The target is a bacterial PIN domain-containing protein.

Target sequence: MTRCVVDTNVPIVANGRADEGSSLPSIDCRQAAVEFLIKLRATGRVVLDLAGEIQSEYRHKLLPSGQPGVGDRFYQIVLSSDPRLVEFIPLPKTPNGNYADFPADPRLERFDPSDRKFAALSRREQIPVINATDSDWLEHREALTANGIEIRFLCGCEPSTWFERPANRRRKSSNRRR

Starting minibinder sequence: MSEEEREKKERARELLEAVDEVFASSSGGESEAKKFVRIFVESEAKSPDFNKEELERLKKFIKRIAELR

Modelled complex:
């Protein structure tokens, strides 16, 4: 049984959408995210904070009704709250609004505040954070790992491969197939 | 309809047939995997850039997902 914390960019990428300020994901990255969510549904559990901050972020970025994409289908499963698929864990905060389980490491002082809930939950439960296209995880990888936070990079650790390039869009010349 | 549109529709049909063929022998426990795959491939088949190279890549992906079961 695989337990993990899923960064919001994973279902966004699986939908084939760009997160705010980002380019569209490459087809390889999207396929990796889709494959991961399929495996997670079959054999794993997603872990969220009990206070609902992660679910609130999912709600702002995902659309579980209408014509749902793959990531939106994942969010429907989260909303089902089926305990075989979804776990809710208390994630205590400090008085200043940070998370008690987030490391006090000075190398993490610039780590994006919006990502801290995922990192703290991962540390508390000793389970990986799953990332697709958020470079903040890659940029802070050494410090996070030193503090017991394991990160899985579904799209690899070379950000130039995470997104469609203008010259390498999925549109291809037919003469290149020979 | 243009020749390009006809070829794109044929590729889309071939892709959906591959999904149905690969998952045809599935017992009921894998219906969610098929649903996820179908959502994904239907989205890709609607892309203006959906070509023969993408079709072959997606067919490999479908087979890989089926082998994970």
């Amino acid at each position: 049984m695989t337990r993990c914390v899923v960064d919001t960019n994973v279902p966004i990428v699986a939908n084939g959408r760009a997160d705010e300020g980002s380019s569209l994901p490459s087809i390889d990255c999207r396929q990796a995210a889709v494959e991961f969510l399929i495996k997670l549904r079959a054999t794993g559990r997603v872990v969220l904070d009990l206070a609902g901050e992660i679910q609130s972020e999912y709600r702002h970025k995902l659309l579980p009704s209408g014509q749902p994409g793959v990531g939106d289908r994942f969010y429907q499963i989260v909303l089902s709250s089926d305990p075989r698929l979804v776990e809710f864990i208390p994630l205590p905060k400090t008085p200043n609004g940070n998370y008690a389980d987030f490391p006090a490491d000075p190398r993490l002082e610039r780590f994006d505040p919006s990502d801290r809930k995922f990192a703290a939950l991962s540390r508390r439960e000793q389970i990986p954070v799953i990332n697709a296209t958020d470079s903040d995880w890659l940029e802070h990888r050494e410090a996070l790992t030193a503090n017991g936070i394991e990160i899985r990079f579904l799209c690899g650790c070379e950000p130039s491969t995470w997104f469609e390039r203008p010259a390498n869009r999925r549109r291809k010349s037919s003469n290149r197939r020979r | 309809m243009s020749e390009e549109e006809r070829e794109k529709k044929e590729r889309a049909r071939e892709l959906l047939e591959a999904v149905d063929e690969v998952f045809a022998s599935s017992s009921g426990g894998e219906s969610e995997a098929k649903k996820f795959v179908r959502i994904f491939v239907e989205s890709e088949a609607k892309s203006p850039d959906f070509n023969k190279e993408e079709l072959e890549r997606l067919k490999k992906f479908i087979k890989r997902i089926a082998e994970l079961r």

All structures and effects described here are predictions from computation, and none has been checked by experiment.

The first trial, p.Arg64Leu, is strongly disfavored by the calculation. Arg64, in helix 3 of the binder, forms a salt bridge with target Glu35, and with leucine in its place the binder has no reliably predicted position on the target. Leucine cannot pair with a carboxylate, which suggests that a positive charge matters here.

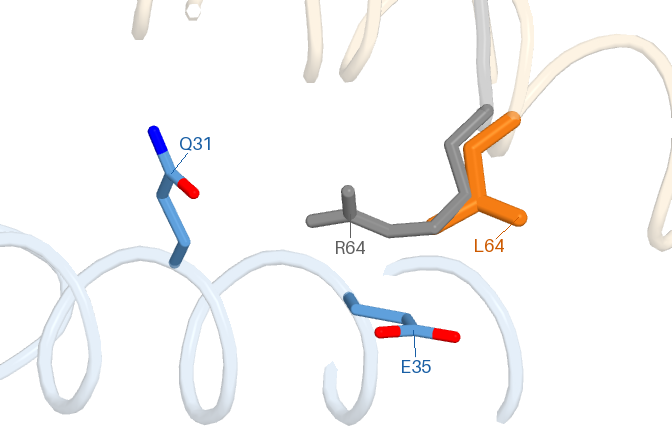
The p.Arg64Leu site with target Gln31 and Glu35, showing the old side chain in gray, the new one in orange and target residues in blue. Here and below, any dashes link polar atoms that lie close in one sampled model; the text follows the consensus of the predictions, so the two can differ.

The calculation strongly disfavors p.Ile39Ala + p.Arg57Lys. In the starting design, Ile39 in helix 2 rests against target Gly69, Val70 and Arg73, and Arg57 in helix 3 lies against target Ile27. The variant yields no dependable model of the complex. Alanine removes much of a nonpolar side chain, while lysine keeps the charge but changes its shape; either could be responsible.

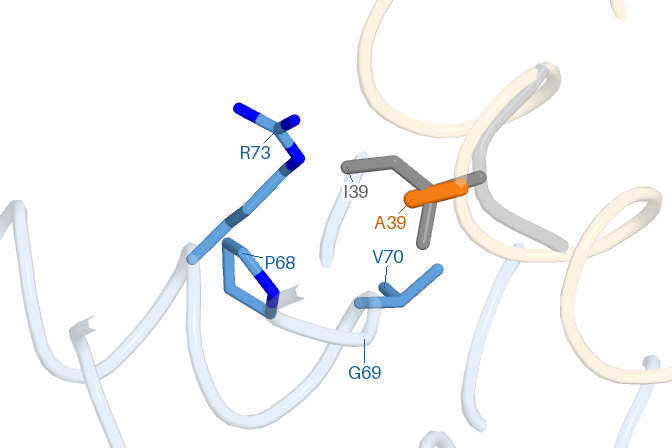
The p.Ile39Ala site with target Pro68, Gly69, Val70 and Arg73.

Next, p.Ser43Pro + p.Glu53Asp is strongly disfavored. Ser43 in helix 2 hydrogen-bonds to target Arg30, whereas Glu53 in helix 3 has no lasting partner on the target. After the change, the binder's placement is uncertain. Proline removes the hydroxyl and tends to break helices, making it the likelier cause, although it is not tested alone.

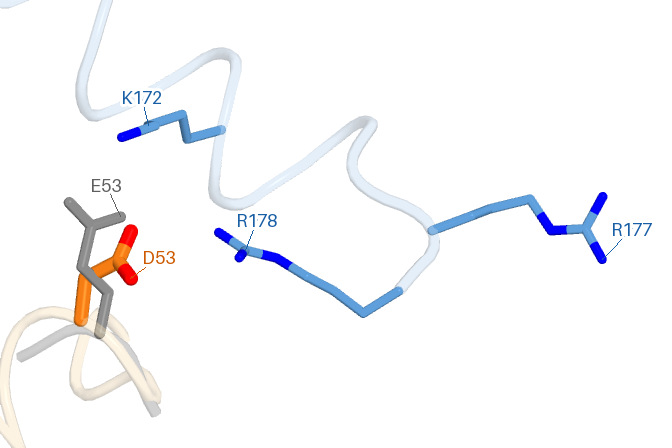
The p.Glu53Asp site with target Lys172, Arg177 and Arg178.

The substitution p.Leu58Pro is disfavored. Leu58 in helix 3 only grazes target Gln31, and proline makes no persistent contact. Elsewhere, binder Phe36 loses its packing against target Leu37, and binder Asp49 comes near the similarly charged target Glu164. These distant effects are consistent with proline distorting the helix and shifting the binder.

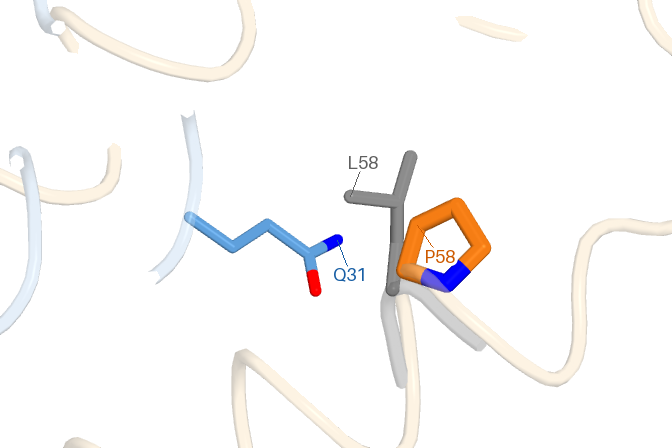
The p.Leu58Pro site with target Gln31.

The pair p.Asn51Phe + p.Leu58Phe is strongly disfavored by the calculation. Neither Asn51, in the loop between helices 2 and 3, nor Leu58 engages the target much, yet the variant cannot be placed with confidence. The original contacts do not explain this, though the bulky rings may disturb the binder's own fold.

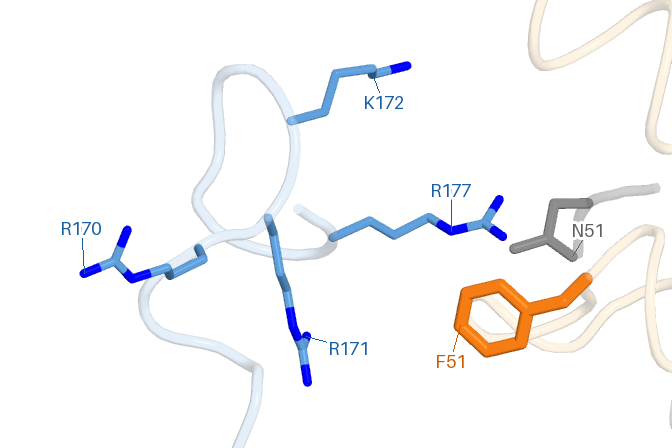
The p.Asn51Phe site with target Arg170, Arg171, Lys172 and Arg177.

For p.Ile39Thr + p.Ile65Leu, the calculation is strongly unfavorable. Thr39 keeps the isoleucine's contacts with target Gly69, Val70 and Arg73 and adds a hydrogen bond to Arg73. In helix 3, Leu65 meets target Glu35 and Ile38 just as Ile65 does. Binder Asp49 again approaches target Glu164, but the contacts hardly account for so large a decline. Reduced nonpolar surface at position 39 or altered branching at 65 may contribute.

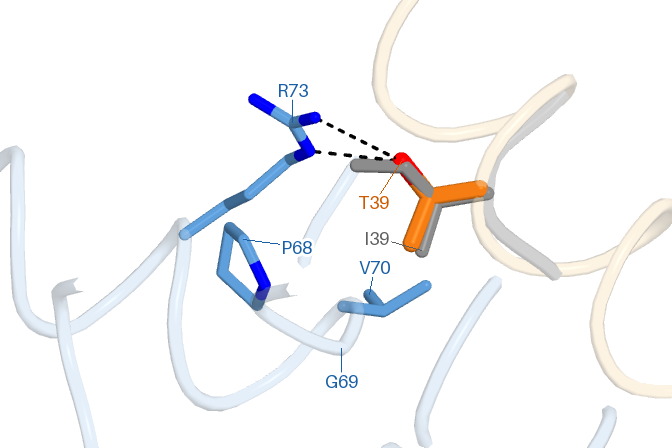
The p.Ile39Thr site with target Pro68, Gly69, Val70 and Arg73.

The calculation favors p.Glu32Tyr + p.Asp49Ser, and this variant becomes the working design. In helix 2, Tyr32 retains the glutamate's packing against target Arg41 but gives up its salt bridge with target Arg73. Loop residue Asp49 lies against target Arg170, whereas Ser49 only brushes target Glu164. Binder Phe36 also loses contact with target Ile77. An aromatic ring may offer Arg41 a broader surface, and serine may avoid repulsion from Glu164, but the gain cannot be assigned to either substitution.

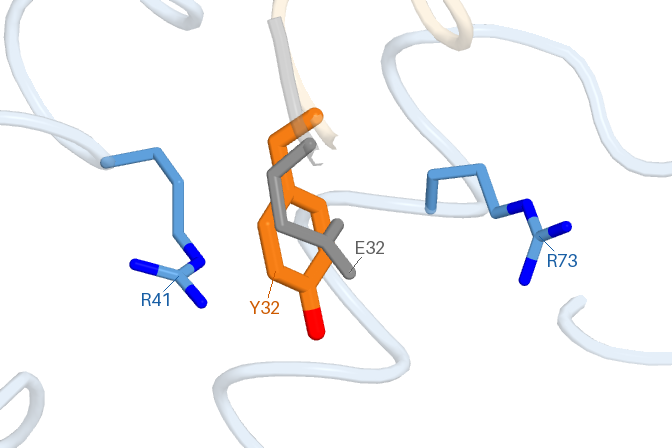
The p.Glu32Tyr site with target Arg41 and Arg73.

On this new background, p.Ile65Phe is disfavored. Phenylalanine touches the same target residues as isoleucine, Glu35 and Ile38. Binder Phe61 gains contact with target Glu35, while binder Phe36 separates from target Leu37. The larger ring probably fits less well and displaces the neighboring hydrophobic packing.

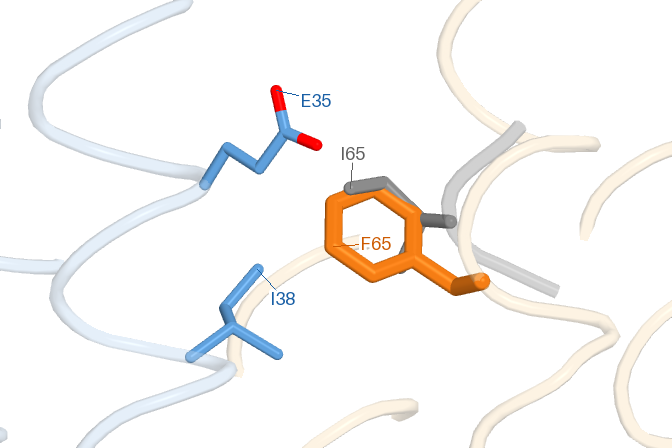
The p.Ile65Phe site with target Glu35 and Ile38.

The charge reversal p.Lys35Asp is neutral in the calculation and is not retained. Neither lysine nor aspartate at this helix 2 position holds a steady contact with the target in this comparison, which may explain the tolerance. A new contact between binder Tyr32 and target Ala42 brings no clear benefit.

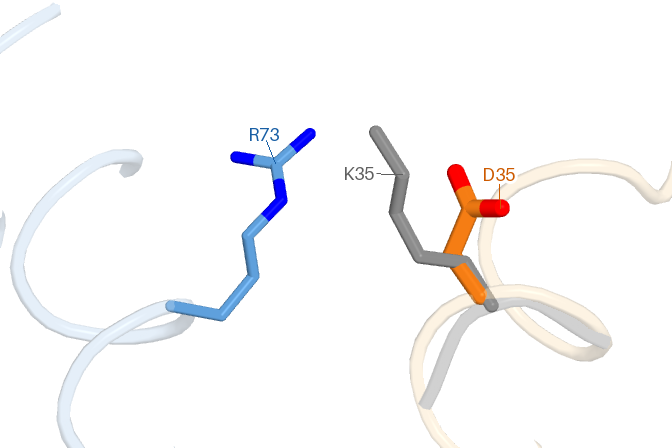
The p.Lys35Asp site with target Arg73.

The substitution p.Ser47Arg is favored and joins the working design. Ser47, in the loop after helix 2, has no stable target contact, whereas arginine forms a salt bridge with target Glu164. Binder Phe61 also picks up contact with target Glu35. The long, charged side chain appears to extend the interface to a surface that serine cannot reach.

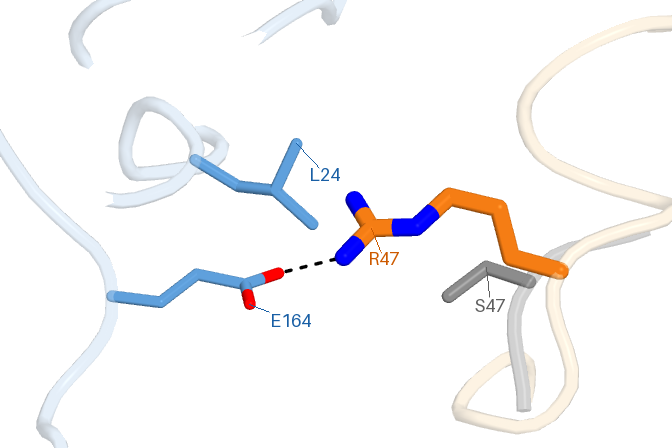
The p.Ser47Arg site with target Leu24 and Glu164.

The calculation favors p.Leu68Gln, which is also carried forward. Near the binder's C terminus, Leu68 lies against target Lys39; glutamine instead hydrogen-bonds to target Glu35. An amide plausibly suits this charged surface better than a hydrocarbon does. Other contacts shift too: binder Arg47 settles against target Leu24 and Arg30, and binder Arg57 against target Ile27, while binder Ser43 loses its hydrogen bond to Arg30 and binder Phe61 its contact with Glu35. The benefit may therefore not be purely local.

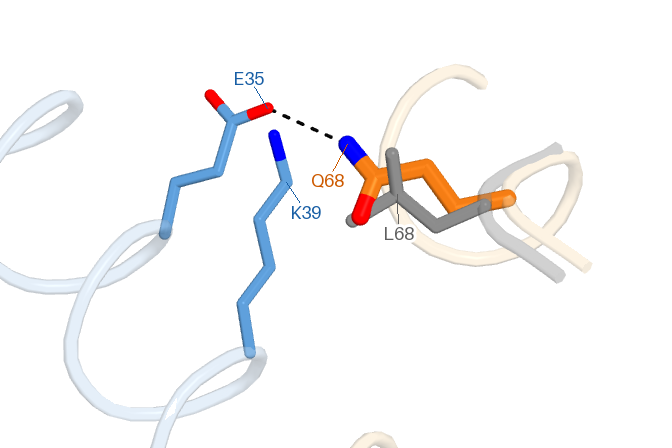
The p.Leu68Gln site with target Glu35 and Lys39.

The combination p.Ile39Leu + p.Phe40His is strongly disfavored. Leu39 keeps contact with target Arg73 but no longer reaches Gly69 or Val70. Phe40, also in helix 2, covers target Arg30, Gln31 and Val34, and the smaller, more polar histidine loses Gln31. Binder Ser43 regains its hydrogen bond, but binder Arg47 loses its contact with target Leu24 and its hydrogen bond to the backbone of target Gly16. Poorer nonpolar packing is a likely cause, with each substitution's share unresolved.

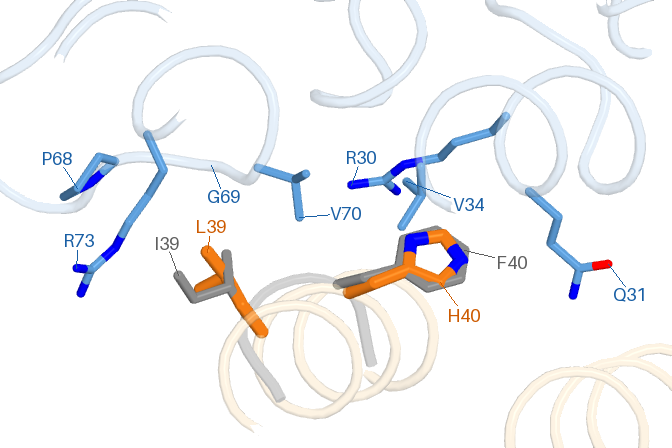
The p.Ile39Leu and p.Phe40His sites with target Arg30, Gln31, Val34, Pro68, Gly69, Val70 and Arg73.

With p.Arg47Gly, the variant is strongly disfavored by the calculation. In the working design, Arg47 hydrogen-bonds to the backbone of target Gly16 and lies against Gly16, Leu24 and Arg30, despite sharing a positive charge with the last. Glycine keeps none of these contacts, and the salt bridge between binder Arg57 and target Asp28 also disappears. New contacts from helix 2 to target Ile27 and Arg30 do not compensate. Arginine's reach probably matters, and glycine may also loosen the loop.

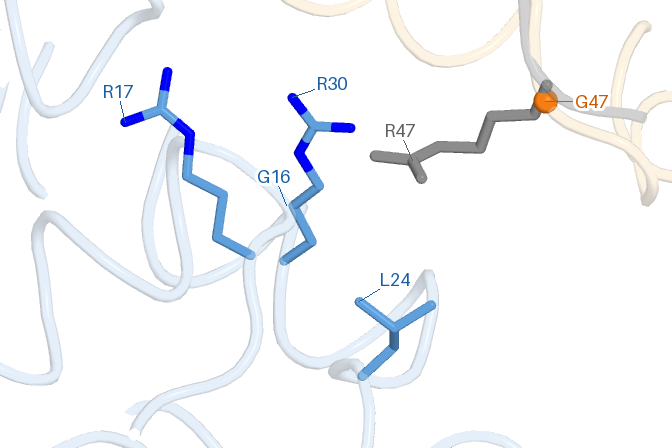
The p.Arg47Gly site with target Gly16, Arg17, Leu24 and Arg30.

The calculation is essentially indifferent to p.Glu44Val, so the working design stands. Glu44 in helix 2 forms a salt bridge with target Arg30, whereas valine packs against target Ile27. Binder Glu54 also meets Ile27, binder Ser43 recovers its hydrogen bond to Arg30, and binder Arg47 trades the target's Gly16 backbone and Leu24 for Glu164. The gains and losses appear to balance.

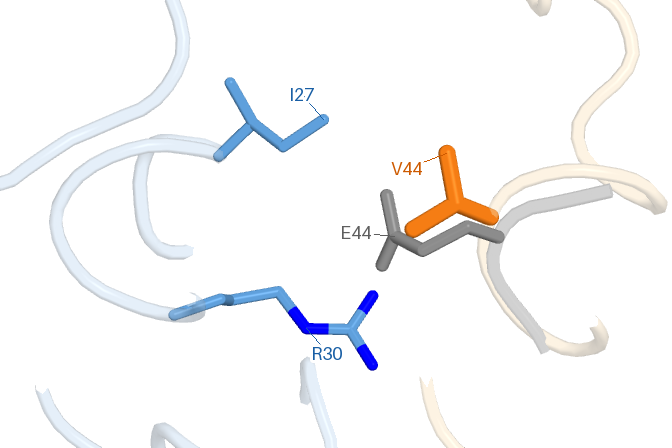
The p.Glu44Val site with target Ile27 and Arg30.

The pair p.Glu44Val + p.Arg64Lys is likewise neutral and is not adopted. Val44 again exchanges the salt bridge for packing on target Ile27, with the same shifts elsewhere, and Lys64 preserves the salt bridge to target Glu35. Since p.Glu44Val alone is neutral, lysine seems an adequate replacement for arginine. The contrast with leucine supports a need for positive charge at position 64.

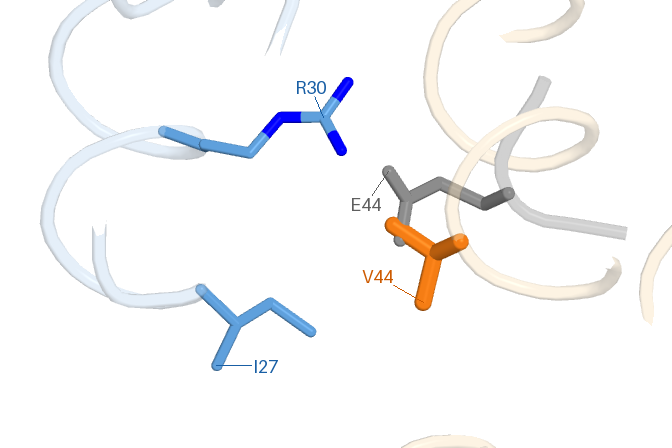
The p.Glu44Val site of the paired variant with target Ile27 and Arg30.

The substitution p.Asn51Thr is disfavored by the calculation. Neither residue at this loop position engages the target consistently. Binder Arg47 moves from target Gly16, Leu24 and Arg30 to Glu164, while binder Ser43 and Phe61 regain contacts with target Arg30 and Glu35, respectively. A similar move of Arg47 costs nothing overall with p.Glu44Val, so contacts do not settle the cause. The branched threonine may suit the loop's conformation less well.

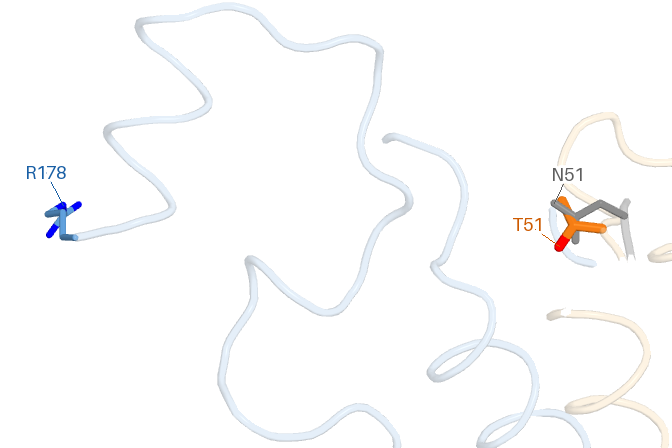
The p.Asn51Thr site with target Arg178.

The best design overall carries p.Glu32Tyr + p.Ser47Arg + p.Asp49Ser + p.Leu68Gln. The calculation strongly favors it over the starting design and models its interface with confidence.

Final sequence: MSEEEREKKERARELLEAVDEVFASSSGGESYAKKFVRIFVESEAKRPSFNKEELERLKKFIKRIAEQR

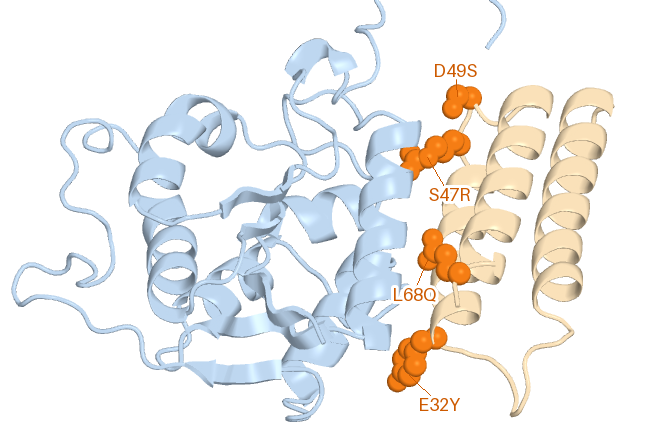
The final complex, with the target in pale blue, the binder in pale orange and side chains that differ from the start as orange spheres.

Against this target, the predictions favor a nonpolar center formed by binder Phe36, Ile39, Phe40, Phe61 and Ile65, covering target Val34, Leu37, Ile38, Val70 and their neighbors. Isoleucine is preferred to phenylalanine at 65. Every variant altering 39 or 40 is strongly disfavored, though each carries two substitutions, and Phe36 and Phe61 are never varied.

Around this center, the predictions favor a positive charge at binder position 64 and glutamine at 68, both directed at target Glu35, and arginine at 47, reaching either the target's Gly16 backbone or Glu164. Binder Tyr32, which packs against and hydrogen-bonds to target Arg41 in the final model, is favored jointly with Ser49, and binder Arg57 pairs with target Asp28. Binder position 44 accepts glutamate or valine, and 35 accepts lysine or aspartate. The predictions argue against proline within the binder's helices, glycine at 47, leucine at 64, and assuming that positions with little target contact, such as 51 and 58, are free to change.